Substitutions in a nanobody against a DUF4440 domain protein

A valine on one of the target's helices stands out at this site, as the meeting point of the nanobody's CDR2 and CDR3 loops. The target is a DUF4440 domain-containing protein from Alphaproteobacteria. All structures and binding effects here are computed, not measured.

Target sequence: MRSTGARDHEELKRLNARINDAENRGDRVFLAAVLAPKFAFQRADPERTVDDAGTFLQKVAPGGERTIRVLKPIQLFNDRALVQCIVTQGGRDYHNLRLFVRRDEEWKLLAWANEPH

Starting nanobody: QVQLVESGGGLVQAGGSLKVSCAASGRLSDFSLVAWFRQAPGKEREFVSGIIGGSFLHYADSVKGRFTISRDNTKNTVSLQMDSLKPEDTAVYYCAAARELSLGFLKAEKMDYWGQGTQVTVSS

Co-folded model of the target and the binder:
Amino acid sequence: MRSTGARDHEELKRLNARINDAENRGDRVFLAAVLAPKFAFQRADPERTVDDAGTFLQKVAPGGERTIRVLKPIQLFNDRALVQCIVTQGGRDYHNLRLFVRRDEEWKLLAWANEPH
Amino acid sequence: QVQLVESGGGLVQAGGSLKVSCAASGRLSDFSLVAWFRQAPGKEREFVSGIIGGSFLHYADSVKGRFTISRDNTKNTVSLQMDSLKPEDTAVYYCAAARELSLGFLKAEKMDYWGQGTQVTVSS
Repeated sequence: MRSTGARDHEELKRLNARINDAENRGDRVFLAAVLAPKFAFQRADPERTVDDAGTFLQKVAPGGERTIRVLKPIQLFNDRALVQCIVTQGGRDYHNLRLFVRRDEEWKLLAWANEPH
Repeated sequence: QVQLVESGGGLVQAGGSLKVSCAASGRLSDFSLVAWFRQAPGKEREFVSGIIGGSFLHYADSVKGRFTISRDNTKNTVSLQMDSLKPEDTAVYYCAAARELSLGFLKAEKMDYWGQGTQVTVSS
């Protein structure tokens, strides 16, 4: 069954807010549940470190007060979506690019890169 | 298909230690979760410990600090070192695996594969 575009936009916006909240709380169990198989996150460091799911989860820690703004439009490609968002932490903004894939009627985060703004 | 085979169970006095191991016929790196569950008489299977995303170690609160999960990729095994054992740790211990995670993935019904179980008995 296919979702409508408006429904997918709202679901993805909500999911990105929940990811941001989970990062702030250090909720590794929730974050693990929303990652797609073969998840990869390219960090903003000079070496462009790429973390897999296990490494990402190990680095999650509470205490960072992140706020998120999901940018419009969210680009939908059938069962894939590209989401851009600005995450503000410690007075710094990070531009985030996140690729989501739909698996079993749920959006899962497959790939993520960020950069200081 | 993946087969999971546990070993190392037995009888131990309270305060003692045991190590259980799980050998897999398929590559453990293919699973988003490889875990130990346990089932005490009259109770449901419950999560004990798991390796999530290939390297993140997670423990149930009741075993934190006493149990250590580890993986040996060369032998394709997952082991659970159980120290400071208590009578309430008495249970059949099961190895389990899931290819993909979803909300509630720590529940037994979310596992794709199960081993046969190995009995661990802790006497007073």

Numbering is sequential along each chain, with no antibody scheme. That valine is target V29, contacted by binder H58, F105 and L106. Binder CDR2 also reaches the helix carrying target G54, L57 and Q58, while CDR3 extends past target A32 and A33 to the strand residues R103 and K108. Each step alters the template, meaning the best design so far, and is judged against it. All substitutions are in the binder.

1. F56->L, in CDR2, brings a large predicted loss. The phenylalanine lies against target R28, L57 and Q58, whereas leucine reaches only R28. The backbone hydrogen bond from binder G53 to target G54 also goes, and CDR3 loses some packing. A broad ring may be needed to span this surface.

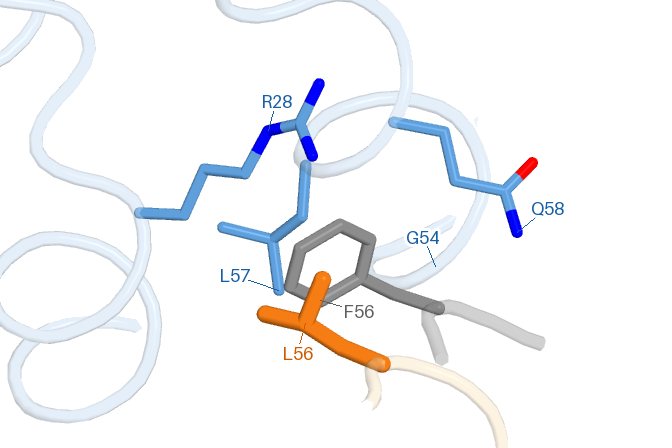
F56->L beside target R28, G54, L57 and Q58, with the old side chain gray, the new one orange and target residues blue. The close-ups each come from a single predicted structure, whose polar contacts are dashed; only those that persist from model to model count as bonds in the text.

2. L101->M, in CDR3, is predicted to be very damaging. Both residues rest on target A32 and make a backbone hydrogen bond to target K108, so the contacts offer no explanation. Possibly the longer, more flexible methionine fits less snugly than branched leucine.

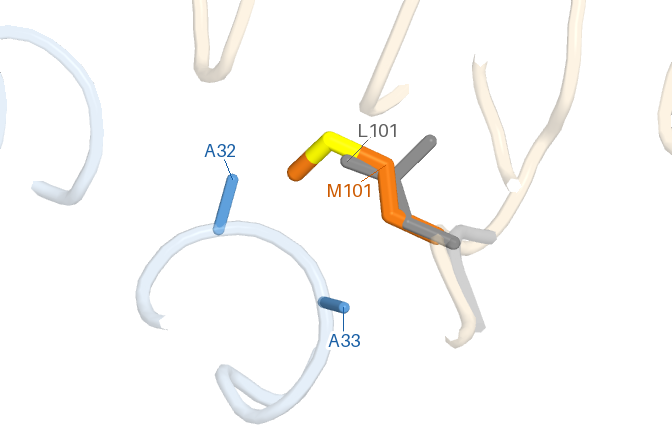
L101->M with target A32 and A33.

3. With F105->Y, in CDR3, the modelled interaction gets weaker. The ring still covers target V29, A32 and A33, and its new hydroxyl comes with a hydrogen bond to the V29 backbone. However, binder F56, E100 and L103 each lose some packing, suggesting that the bond is gained at the expense of the wider fit.

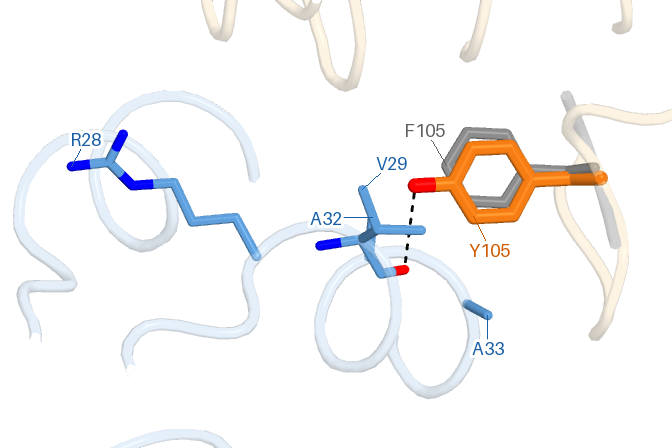
F105->Y with target R28, V29, A32 and A33.

4. A98->K, in CDR3, is predicted to strengthen binding. Neither residue makes lasting contact with the target, so any effect is presumably indirect, perhaps through loop shape or charge. The design with K98 becomes the template.

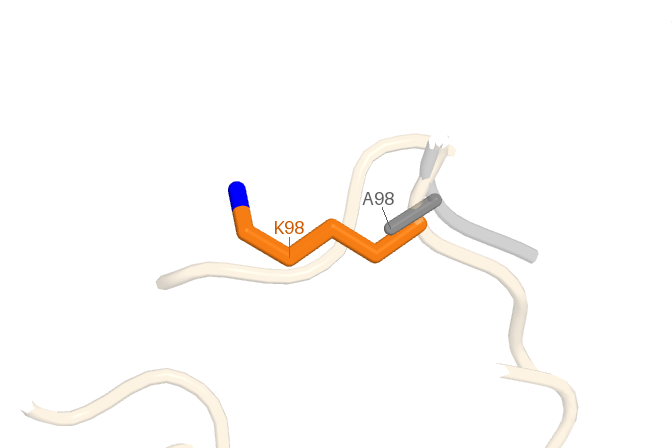
A98->K, with no target residue near enough to draw.

5. G53->H, in CDR2, gives a predicted gain. Glycine offers only a backbone hydrogen bond to target G54. Histidine instead bonds to the backbone of target A32 and nestles against A32, L35 and A53, probably filling space that glycine leaves empty. The gain comes even though binder F56 leaves target Q58, and binder E100 loses its packing on target R103 and its salt bridge to K108. H53 joins the template.

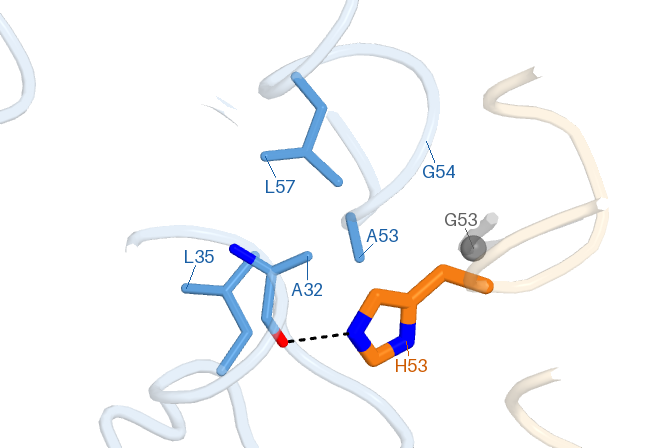
G53->H with target A32, L35, A53, G54 and L57.

6. H53->N + L101->F makes the design much less likely to bind, by the model. No reliable pose emerges, so new contacts cannot be read. The pair shrinks the residue lying against target L35 and A53 and enlarges the one on target A32 and A33. Either or both could be responsible.

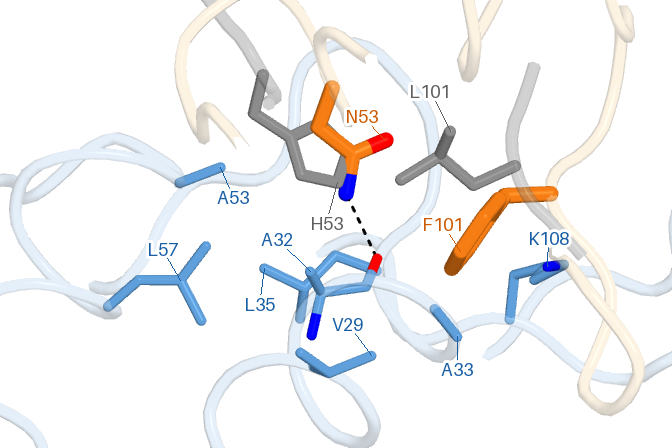
H53->N + L101->F with target V29, A32, A33, L35, A53, L57 and K108.

7. L57->K + E100->R is predicted to be tolerated, with no real change. In CDR2, binder L57 only grazes target Q58, and lysine makes no consistent contact. In CDR3, arginine gives up glutamate's packing on target P37 and salt bridge to R103, placing a positive charge near R103 instead. Yet it also removes the negative charge near target D104, and binder F56 regains target Q58, so the effects may cancel. The template stays.

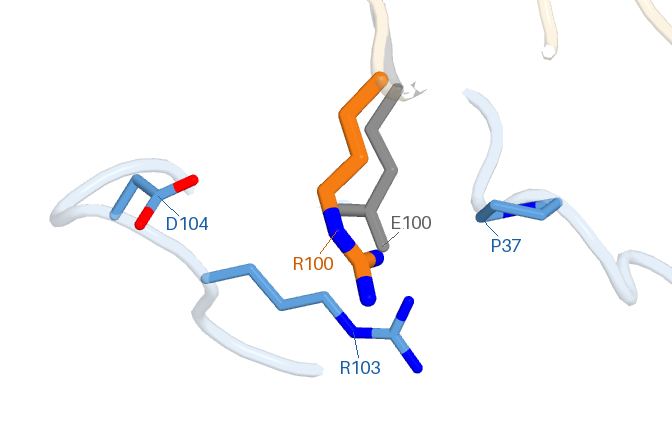
E100->R with target P37, R103 and D104.

8. V34->L, in CDR1, leaves the modelled interaction about as it was. Neither side chain engages the target, and the nanobody seems to accommodate the extra carbon. The template keeps valine.

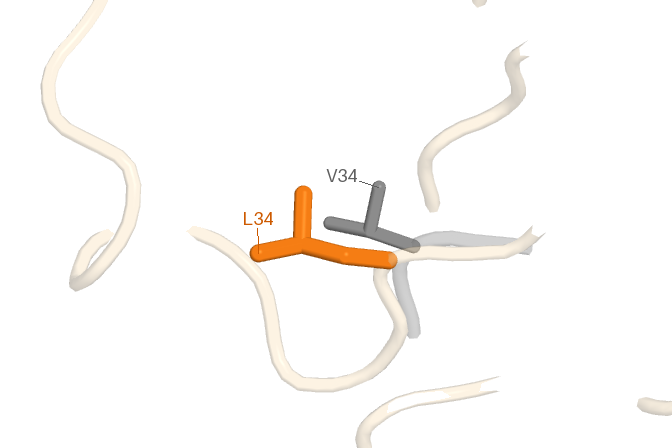
V34->L, with no target residue within drawing range.

9. L101->I is predicted to be neutral. Isoleucine preserves the packing on target A32 and A33 and the backbone bond to K108, while binder L103 picks up target A33. Unlike methionine, it is compact and branched, which may let it stand in for leucine. It is not carried forward.

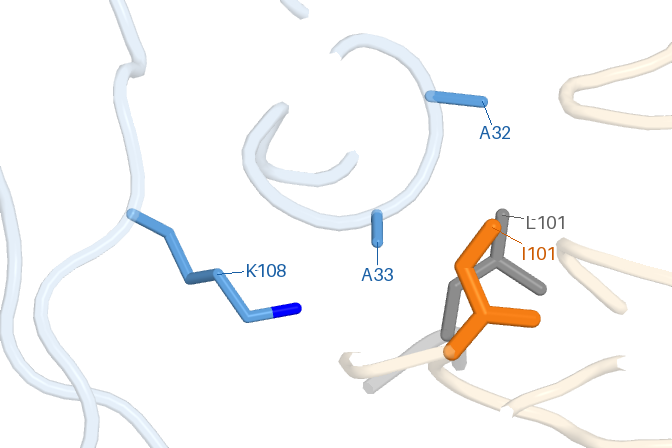
L101->I with target A32, A33 and K108.

10. I52->Y, in CDR2, is predicted to weaken binding. Isoleucine merely brushes target A32, while tyrosine presses against it, and binder E100 and L103 gain contacts too. But binder F105 loses target A32 and A33. The new ring probably crowds out a more useful one.

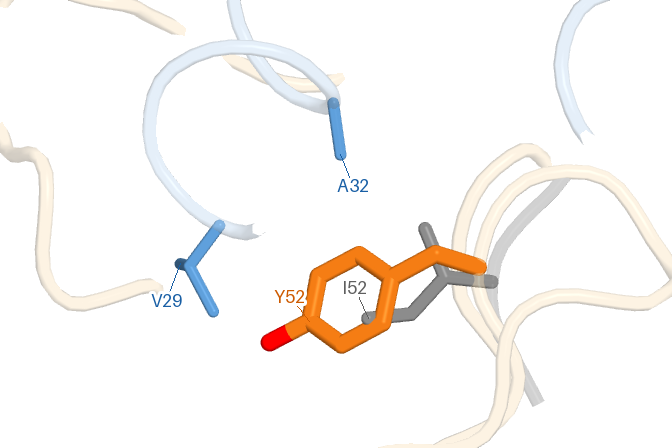
I52->Y with target V29 and A32.

11. For L101->Y, the predicted loss is large. Tyrosine keeps leucine's contacts with target A32, A33 and K108, and binder L103 gains A33, but binder F105 comes away from target V29, A32 and A33. As in step 10, added bulk appears to displace F105 from the helix.

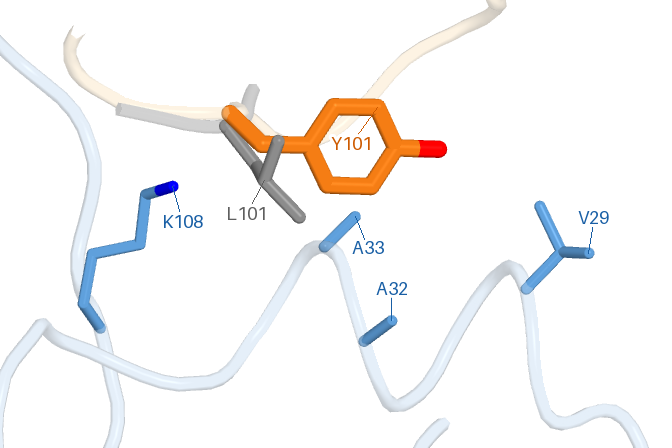
L101->Y with target V29, A32, A33 and K108.

12. S102->A, in CDR3, makes little difference to predicted binding. Both residues only skim target A33, E106 and K108, so the serine hydroxyl seems to contribute little. The template is unchanged.

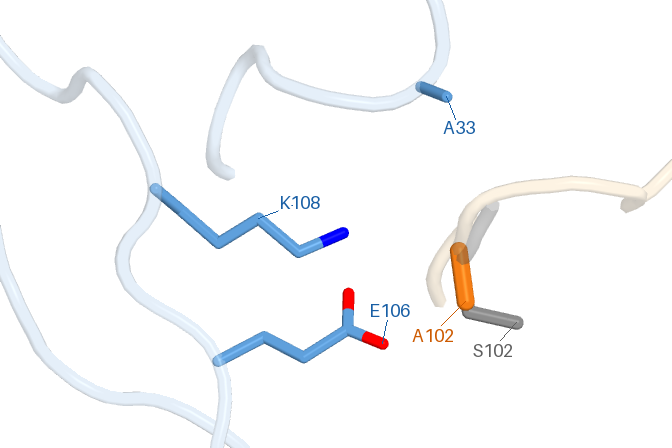
S102->A with target A33, E106 and K108.

13. S55->T, in CDR2, is about as likely to bind as the template, by the model. Serine hydrogen-bonds to target Q58 in the starting design, but by now it only brushes target G54, T55 and Q58. Threonine brushes G54 alone, so little seems to be at stake. Serine stays.

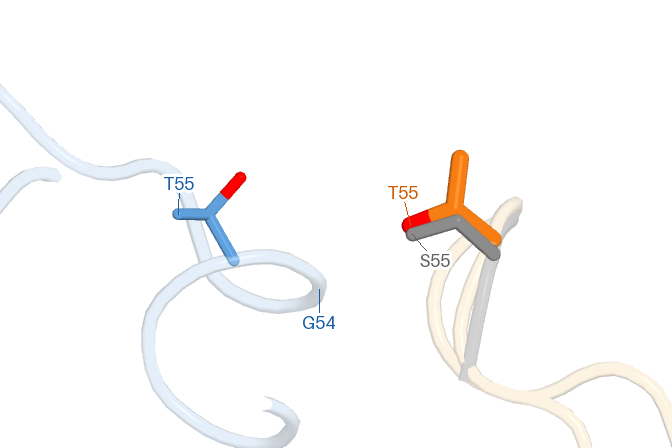
S55->T with target G54 and T55.

14. After F56->Q, the modelled interaction is far weaker. Glutamine keeps target L57 and hydrogen-bonds to the Q58 backbone, and binder H53 now reaches target L57 too, but the packing on target R28 is gone. Together with step 1, this suggests that neither an aliphatic nor a polar chain replaces the ring.

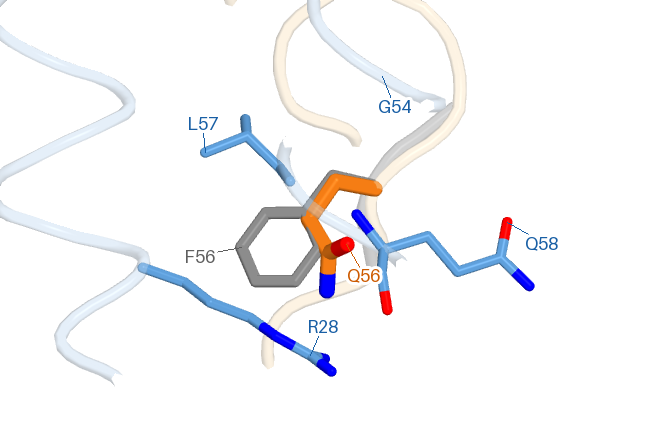
F56->Q with target R28, G54, L57 and Q58.

15. L106->P, in CDR3, is predicted to be severely damaging. Leucine sits against target V29, and proline loses that contact. Neighbouring binder F105 also leaves target A32 and A33, despite new packing by binder I52, E100 and L103. Proline restricts the backbone and lacks an amide hydrogen, so it may reshape the loop as well.

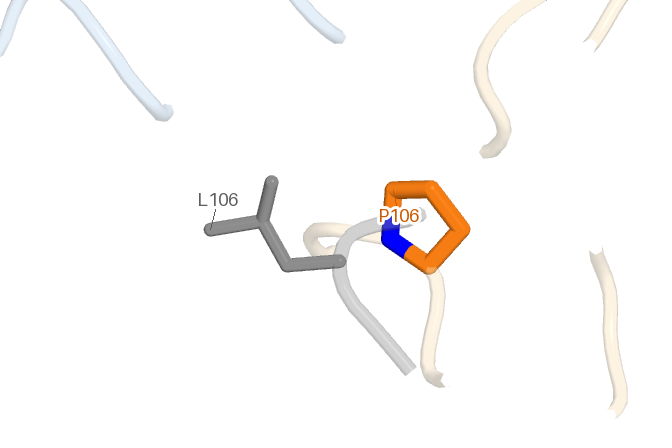
L106->P, with the old binder overlaid on the new pose and no target residue near enough to draw.

16. F56->Y + M111->Q is predicted to be advantageous. Tyrosine retains the ring's packing on target R28 and L57, recovers Q58 and adds a hydrogen bond to R28. Position 111, in CDR3, has no stable target contact before or after. The tyrosine is the more obvious explanation, but neither substitution is tested alone. Both enter the template.

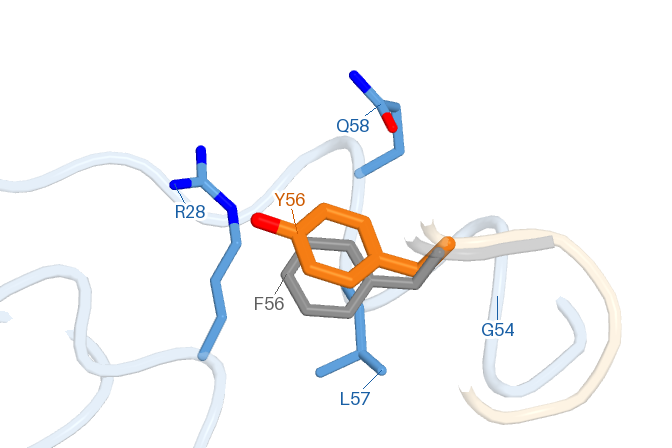
F56->Y with target R28, G54, L57 and Q58.

The best design overall is the one from step 16, carrying G53->H + F56->Y + A98->K + M111->Q. It is predicted to bind much more strongly than the starting nanobody, and its interface is modelled with confidence.

Final nanobody: QVQLVESGGGLVQAGGSLKVSCAASGRLSDFSLVAWFRQAPGKEREFVSGIIHGSYLHYADSVKGRFTISRDNTKNTVSLQMDSLKPEDTAVYYCAAKRELSLGFLKAEKQDYWGQGTQVTVSS

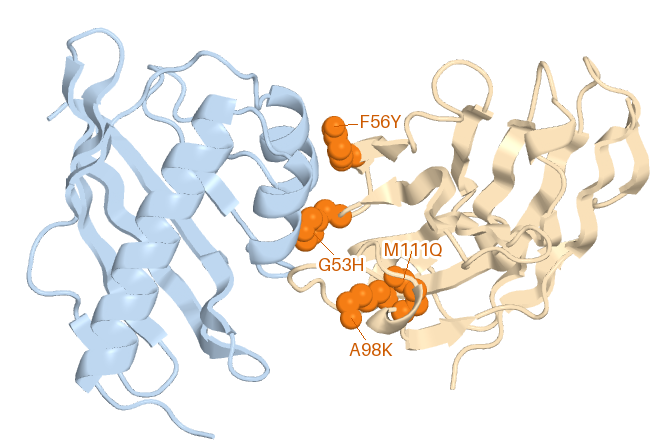
The final complex, with the target pale blue, the binder pale orange and side chains that differ from the start as orange spheres.

For this target, the predictions favor close, mostly nonpolar cover of the helix bearing V29, A32 and A33. In CDR3, that means phenylalanine at 105, leucine at 106, and leucine or isoleucine at 101, whose backbone bonds to target K108. Binder H58 on target V29 and L103 on target F30 complete the cover, though neither is varied here.

In CDR2, they favor histidine at 53, set among target A32, L35 and A53, and an aromatic ring at 56 across target R28, L57 and Q58. Away from the contact surface, lysine is preferred to alanine at 98. Binder 34, 55 and 102 accept the conservative substitutions tried, and the salt bridge from binder E100 appears dispensable, at least alongside L57->K.

The predictions argue against non-aromatic residues at 56, methionine or tyrosine at 101, tyrosine at 52 or 105, and proline at 106. An extra hydrogen bond or contact is not enough when it disturbs the surrounding packing, especially that of binder F105.